Interviewer: What is the target?

Designer: The anti-sigma F factor antagonist from Eubacteriales, or possibly one domain of it.

Interviewer: The target's sequence is: MELDLEIRQDTLIVRPQGELDLGVADLLRHTLEDYLNRYNVRHLVLNLSRVTFIDSSCLGVILGRYKRLAREGGKVSLVGLQPHVHRICELSGLFQVMGEYSTEEEAIARAG

The starting minibinder is: MKERIEKLFKEIERKAKEVFGDDGNSPLARLVSYVIKLAKKYFENGDEEVVLELFKIIYANLDELAD

Predicted structure:
């Protein structure tokens, strides 16, 4: 897994690449927590367009970051879901609490 | 297999009650309830492999939300 992160004011944009599975769940959790601790993040934008696989471990990590952000009125947006990743996100219930968008710009505009 | 899955449903519902307590109406509690209901539908249809995959998702969610 390679991971690109960008801060724009109160928005954290995260661009993982590869497979999001049990082997990287702890790294993903700790990296996201570090950024949430350091910056006053109100919107987490997860650009999953280069993610080819996601499992229950990383779905849980994402949901946990939603829980943290939602306590303070923040939110999580999902971007660029490939069809098979979209299917597992749907089955996991993530769309009950998160929006999905085609582009980062669309997600950021909708948050406003 | 059927009896094992029925025990897992009871365990998952008990764990969800531990995580959420009496707050069954929060967005996260409703999300977990949604996935449990989905697993019950697949179980009624005999799709036990899908049920087990949904359990993995529910367990991971509850573990992450237990804080």
């Amino acid at each position: 897994m390679e991971l690109d992160l960008e801060i724009r004011q109160d928005t954290l944009i995260v661009r993982p690449q590869g497979e999001l599975d049990l082997g990287v769940a702890d790294l993903l959790r700790h990296t996201l927590e570090d950024y949430l601790n350091r910056y006053n993040v109100r919107h987490l934008v997860l650009n999953l367009s280069r993610v080819t696989f996601i499992d229950s471990s990383c779905l849980g990590v994402i949901l946990g970051r939603y829980k943290r952000l939602a306590r303070e009125g923040g939110k999580v947006s999902l971007v660029g879901l490939q069809p098979h990743v979209h299917r597992i996100c749907e089955l996991s219930g993530l769309f009950q609490v998160m929006g999905e968008y085609s582009t980062e710009e669309e997600a950021i505009a909708r948050a406003g | 297999m059927k009896e094992r899955i029925e025990k897992l449903f009871k365990e998952i519902e008990r764990k969800a009650k531990e995580v959420f307590g009496d707050d069954g109406n929060s967005p996260l509690a409703r999300l977990v309830s949604y996935v449990i209901k989905l697993a019950k539908k697949y179980f009624e249809n005999g799709d036990e492999e899908v049920v087990l995959e949904l359990f993995k998702i529910i367990y991971a969610n509850l573990d992450e939300l237990a804080d």

Where do they meet?

Designer: The binder's second and third helices lie on a mostly helical site. The target offers nonpolar Leu59, Leu63, Leu91 and Val97, alongside positively charged Arg29, Arg65 and Lys67. All structures and outcomes here are computed predictions, untested by experiment.

Interviewer: Each step changes the reference, our best binder so far. What about lysine in place of Ile57, which rests against the target's Ser56, Leu59 and Ser92?

Designer: That is predicted to weaken binding greatly, leaving no reliable pose. Burying a charge beside the target's Leu59 is probably costly.

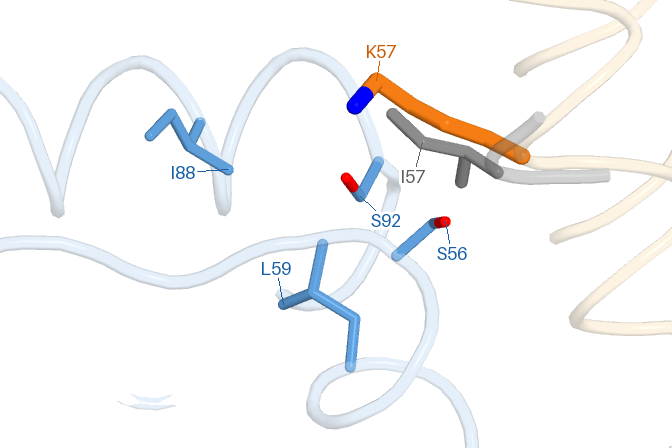
Lysine in place of Ile57 near the target's Ser56, Leu59, Ile88 and Ser92, with the old side chain gray, the new orange and target residues blue. Dashes in these pictures mark polar contacts in a single prediction; a bond that most other predictions lack is treated as absent in the text.

Interviewer: Next come asparagine in place of Leu38 and arginine in place of Glu64. The leucine touches the target's Leu91; the glutamate forms salt bridges with its Arg29 and Arg65 and lies over Gly60 and Val61.

Designer: Predicted binding weakens sharply, and the complex becomes uncertain. Arginine facing arginines suggests repulsion, though the two changes cannot be separated.

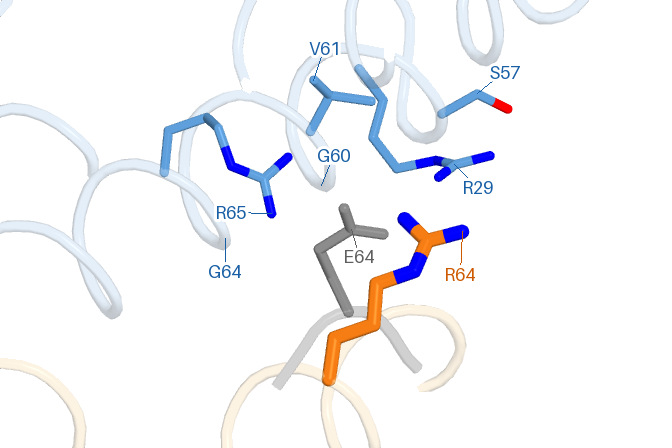
Arginine in place of Glu64, with the target's Arg29, Gly60, Val61 and Arg65.

Interviewer: And lysine in place of Arg30, which has no steady contact with the target?

Designer: Binding is predicted to stay about the same. Lysine keeps the charge and makes no lasting contact either, so the reference stands.

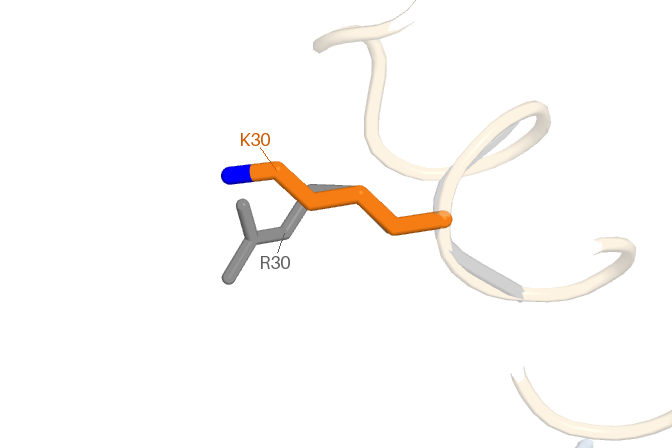
Lysine in place of Arg30, with no target residue close enough to draw.

Interviewer: Threonine in place of Asp67? That is the binder's last residue, grazing the target's Lys67 and Arg71.

Designer: The prediction hardly moves, and the change is dropped. Threonine only brushes the target's Lys67, suggesting that the side-chain charge adds little.

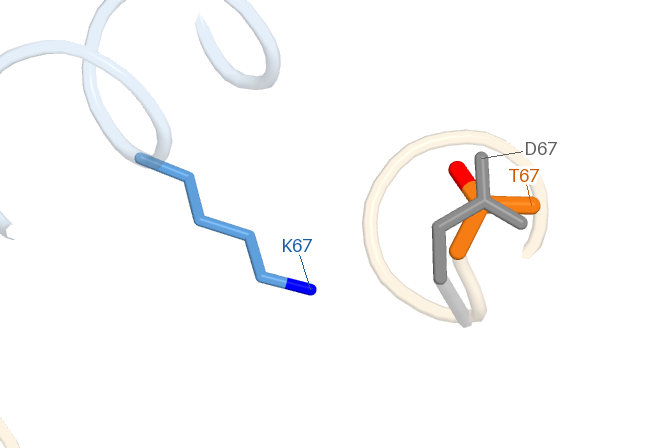
Threonine in place of Asp67, beside the target's Lys67.

Interviewer: What about asparagine in place of Tyr34, with glutamine in place of Lys56? The tyrosine lies against the target's Gly93 and Gln96, while the lysine skims its Ser56.

Designer: The pair is predicted to strengthen binding and becomes the reference. Asn34 packs against the target's Gln96 and hydrogen-bonds to it, and the binder's Leu31 now reaches that residue too. The binder's Gln56 still only skims Ser56. Pairing two amides plausibly helps, but neither change is tested alone.

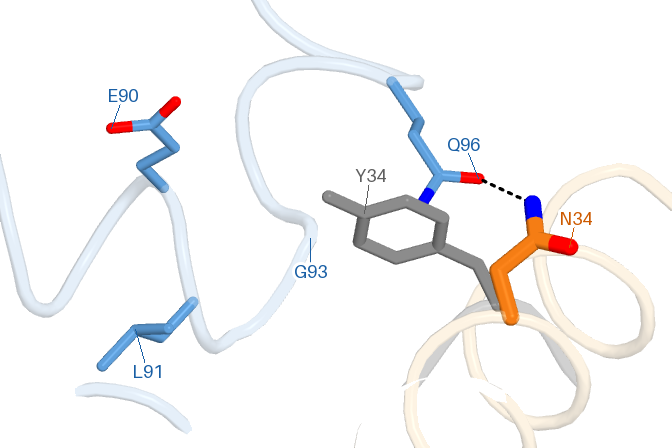
Asparagine in place of Tyr34, with the target's Glu90, Leu91, Gly93 and Gln96.

Interviewer: Now asparagine in place of Asp67, which lightly touches the target's Lys67?

Designer: A large weakening of binding is predicted, with no dependable placement. The contacts don't explain it: threonine also removes the charge and is tolerated, albeit in the earlier reference.

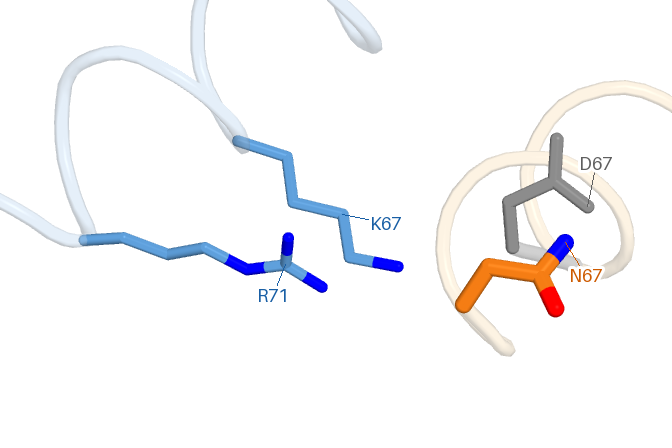
Asparagine in place of Asp67, near the target's Lys67 and Arg71.

Interviewer: Tyrosine in place of Glu53, which has no stable partner on the target?

Designer: This is predicted to weaken binding severely. The pose is unresolved, and no lost contact accounts for that.

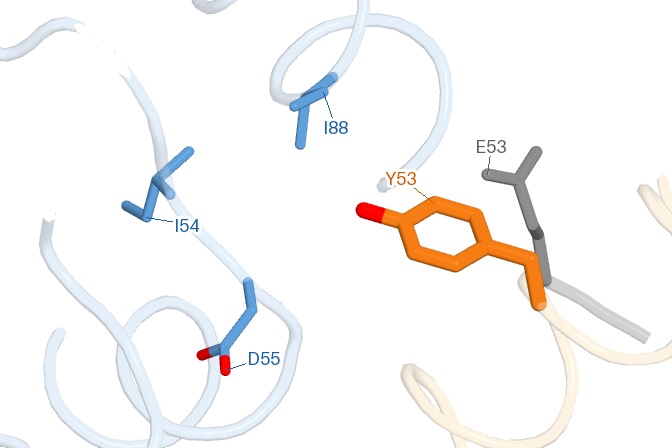
Tyrosine in place of Glu53, with the target's Ile54, Asp55 and Ile88.

Interviewer: Glycine in place of Leu65? The leucine packs against the target's Leu63 and Lys67, and its backbone hydrogen-bonds to that lysine.

Designer: Modelled binding is far weaker, and the binder has no convincing position. Glycine removes the nonpolar side chain and may also loosen the end of the helix.

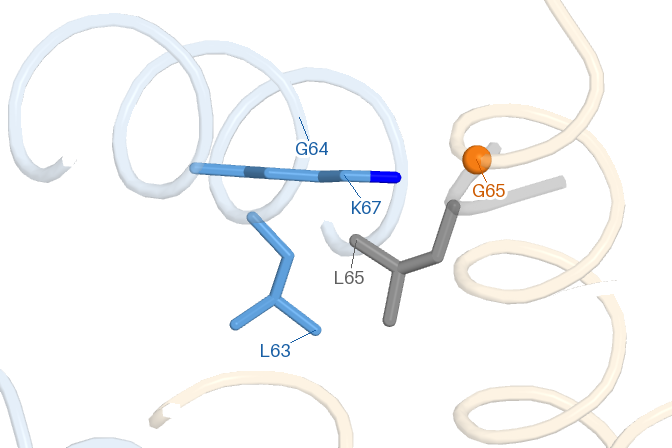
Glycine in place of Leu65, with the target's Leu63, Gly64 and Lys67.

Interviewer: Suppose we put methionine in place of Leu65, at those same contacts, and serine in place of Asn34, the partner of the target's Gln96.

Designer: Together they are predicted to weaken binding greatly, giving no trustworthy complex. Serine may be too short for the hydrogen bond, or flexible methionine may fit less well than leucine. Either could be responsible.

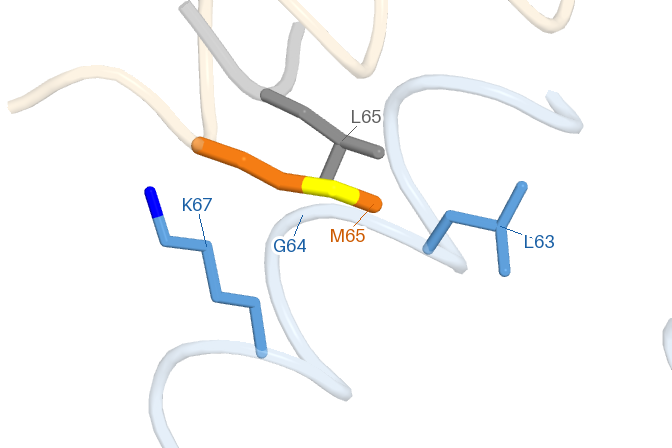
Methionine in place of Leu65, with the target's Leu63, Gly64 and Lys67.

Interviewer: Lysine in place of Leu38, which by now only grazes the target's Leu91?

Designer: Predicted binding strengthens, and this becomes the reference. Lys38 hydrogen-bonds to the backbone of the target's Glu90 and Leu91. Carbonyls near a helix end often have spare capacity for hydrogen bonds, which likely suits a long, positive side chain.

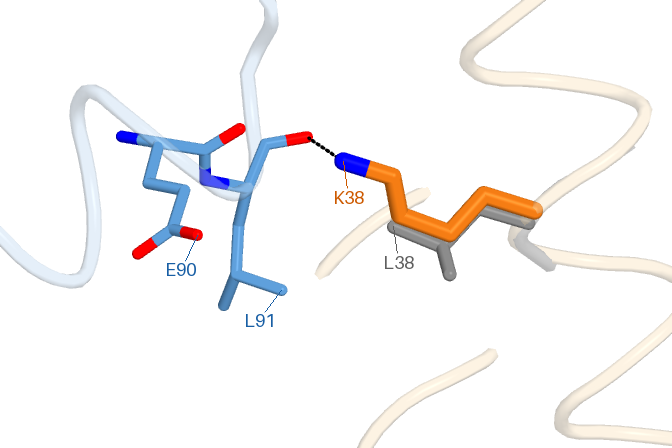
Lysine in place of Leu38, beside the target's Glu90 and Leu91.

Interviewer: How about histidine in place of Ala60, which sits against the target's Ser56, plus tryptophan in place of Glu64, the partner of its Arg29 and Arg65?

Designer: The prediction is for much weaker binding, without a settled pose. Tryptophan cannot form the salt bridges, and either ring might crowd the target's helix. Their separate effects are unknown.

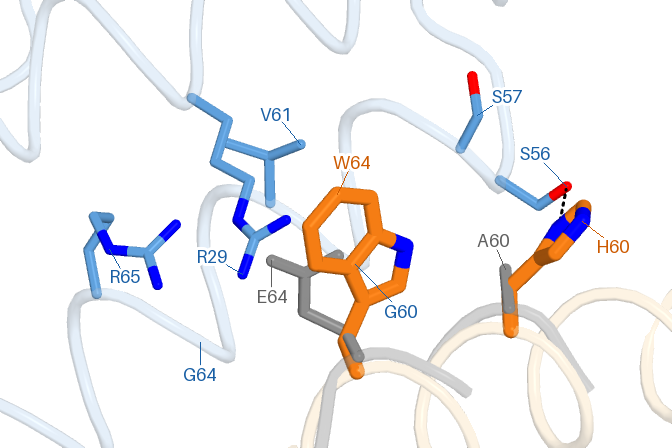
Tryptophan in place of Glu64 and histidine in place of Ala60, with the target's Arg29, Ser56, Gly60 and Arg65.

Interviewer: Alanine in place of Leu31, which nestles among the target's Leu63, Gly93, Gln96 and Val97?

Designer: That is predicted to weaken binding. Ala31 retains only the Gln96 contact, and the binder's Lys38 loses its hydrogen bond to the target's Leu91. A methyl group seems too small to fill this space.

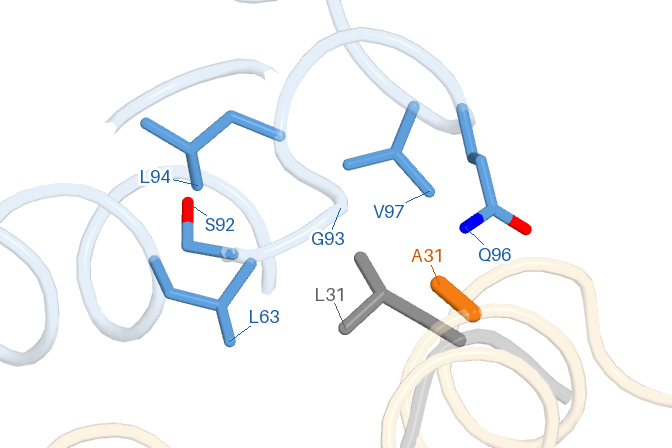
Alanine in place of Leu31, with the target's Leu63, Gly93, Gln96 and Val97.

Interviewer: And lysine in place of Glu64 alone, where the glutamate pairs with the target's Arg29 and Arg65?

Designer: Binding is expected to weaken drastically, and no credible arrangement emerges. This isolates the position. Losing the salt bridges is the likely cause, which fits the arginine and tryptophan steps too, and lysine would add repulsion.

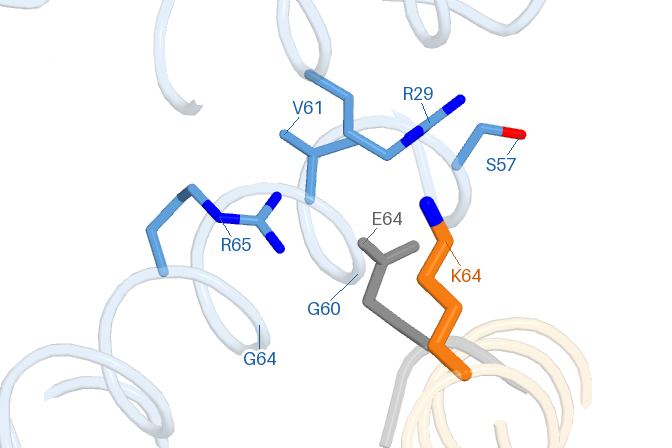
Lysine in place of Glu64, with the target's Arg29, Gly60, Val61 and Arg65.

Interviewer: Tyrosine in place of Asn61, which touches the target's Leu63?

Designer: The change is predicted to strengthen binding and is carried into the reference. Tyr61 packs against the target's Leu59, Gly60, Leu63 and Ser92, hydrogen-bonding to both the side chain and backbone of that serine. The binder's Val50 also gains contact with the target's Leu91. The ring probably fills space that asparagine leaves empty, while its hydroxyl finds a polar partner.

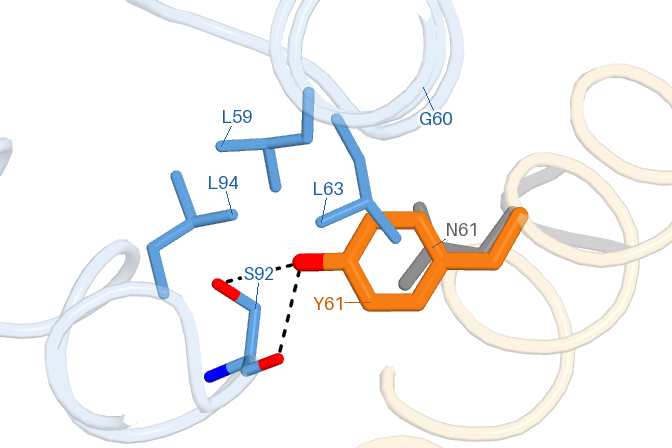
Tyrosine in place of Asn61, with the target's Leu59, Gly60, Leu63 and Ser92.

Interviewer: Arginine in place of Lys7, on the first helix and clear of the target?

Designer: Predicted binding is essentially unchanged, so the reference stays. Arginine has the same charge and is also out of reach.

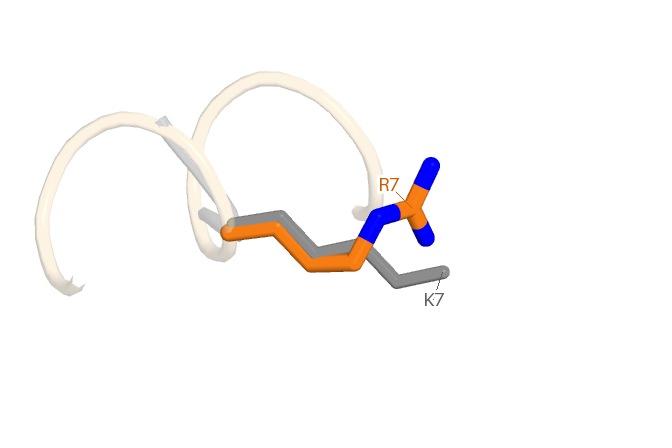
Arginine in place of Lys7, with no target residue close enough to draw.

Interviewer: Glutamine in place of Asn45, which makes no regular contact with the target?

Designer: No real difference is predicted, and it is not kept. Glutamine finds no partner either. The binder's Val50 slips off the target's Leu91, apparently at little cost.

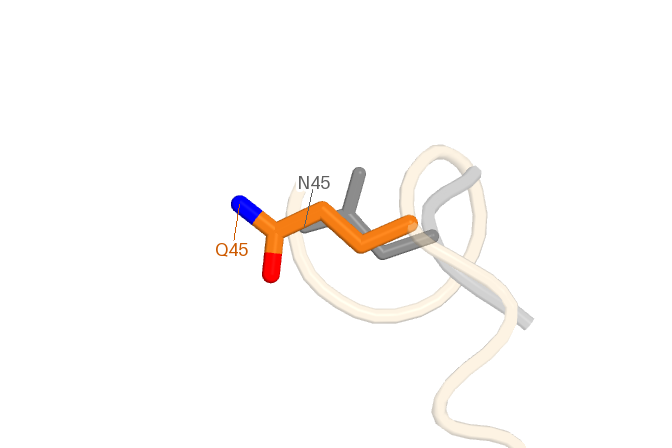
Glutamine in place of Asn45, with no target residue close enough to draw.

Interviewer: Arginine in place of Glu49, also without a steady target contact?

Designer: Modelled binding holds level, as does the reference. Arginine engages nothing on the target, which is presumably why this charge reversal is tolerated.

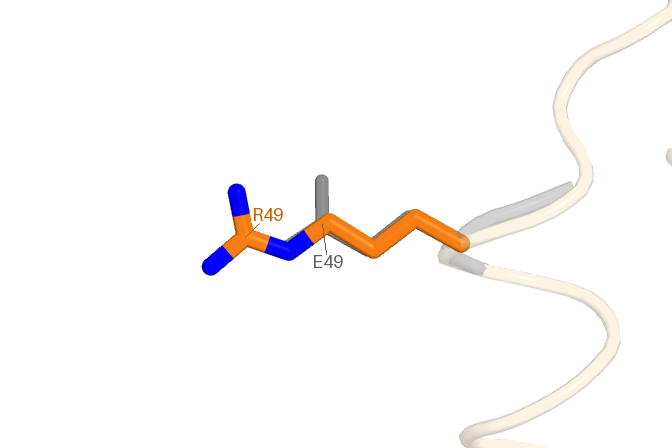
Arginine in place of Glu49, with no target residue close enough to draw.

Interviewer: Valine in place of Leu31, amid the target's Leu63, Gly93, Gln96 and Val97?

Designer: Binding is predicted to be similar, so leucine stays. Valine loses the target's Leu63 but keeps the rest, while the binder's Val50 leaves Leu91. Unlike alanine, valine seems bulky enough.

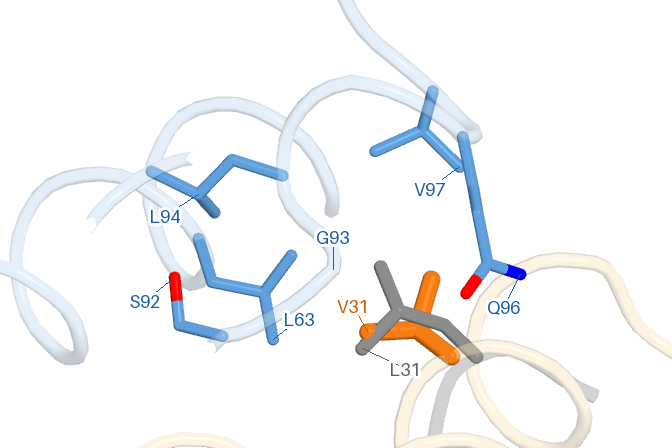
Valine in place of Leu31, with the target's Leu63, Gly93, Gln96 and Val97.

Interviewer: What about alanine in place of Glu18, with tyrosine in place of Glu53? Glu18 is off the interface, and Glu53 now rests against the target's Ile88.

Designer: Predicted binding barely shifts, and neither is kept. Ala18 stays away from the target, and Tyr53 just brushes its Ile88 and Leu91. The binder's Val50 loses contact with Leu91, and its Ile57 with Ile88. This tyrosine fares much worse in the earlier step. The intervening changes or Ala18 might cushion it, but the contacts don't say.

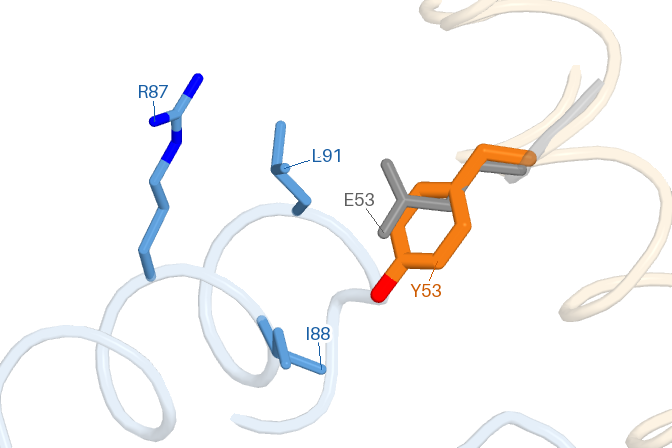
Tyrosine in place of Glu53, with the target's Arg87, Ile88 and Leu91.

Interviewer: Which design comes out best overall?

Designer: The one carrying Asn34, Lys38, Gln56 and Tyr61. It is predicted to bind far more strongly than the start, with a confidently modelled interface.

Its sequence is: MKERIEKLFKEIERKAKEVFGDDGNSPLARLVSNVIKKAKKYFENGDEEVVLELFQIIYAYLDELAD

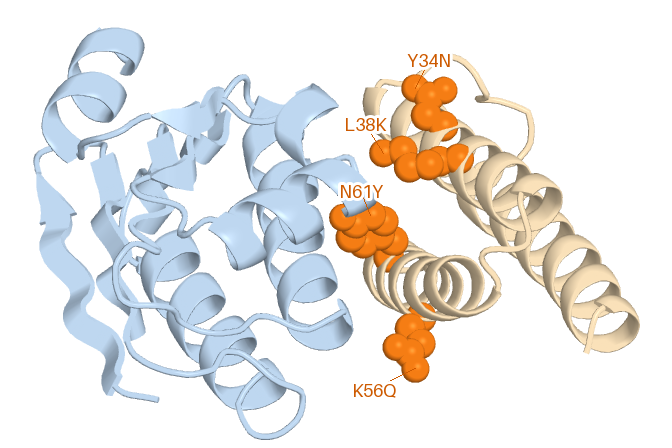
The final complex, with the target pale blue, the binder pale orange and side chains that differ from the start as orange spheres.

Interviewer: So what does this target want from a binder?

Designer: The predictions favor nonpolar packing with well-placed polar partners around it. On the binder, that means leucine or valine at 31, isoleucine at 57 and leucine at 65. Tyrosine at 61 covers the target's Leu59 and Leu63 while bonding to its Ser92. Glutamate at 64 meets the target's Arg29 and Arg65, and lysine at 38 reaches the backbone of its Glu90 and Leu91. Asparagine at 34 suits the target's Gln96, though its gain comes paired with the binder's Gln56. The binder's Leu28, Tyr42, Leu54 and Ala60 also pack at the interface, but none is tested alone.

The predictions argue against positive charge at binder positions 57 and 64, alanine at 31, glycine at 65 and, less clearly, bulky rings at 60 and 64 together. Asparagine at 67 and tyrosine at 53 call for caution, although the contacts don't explain why.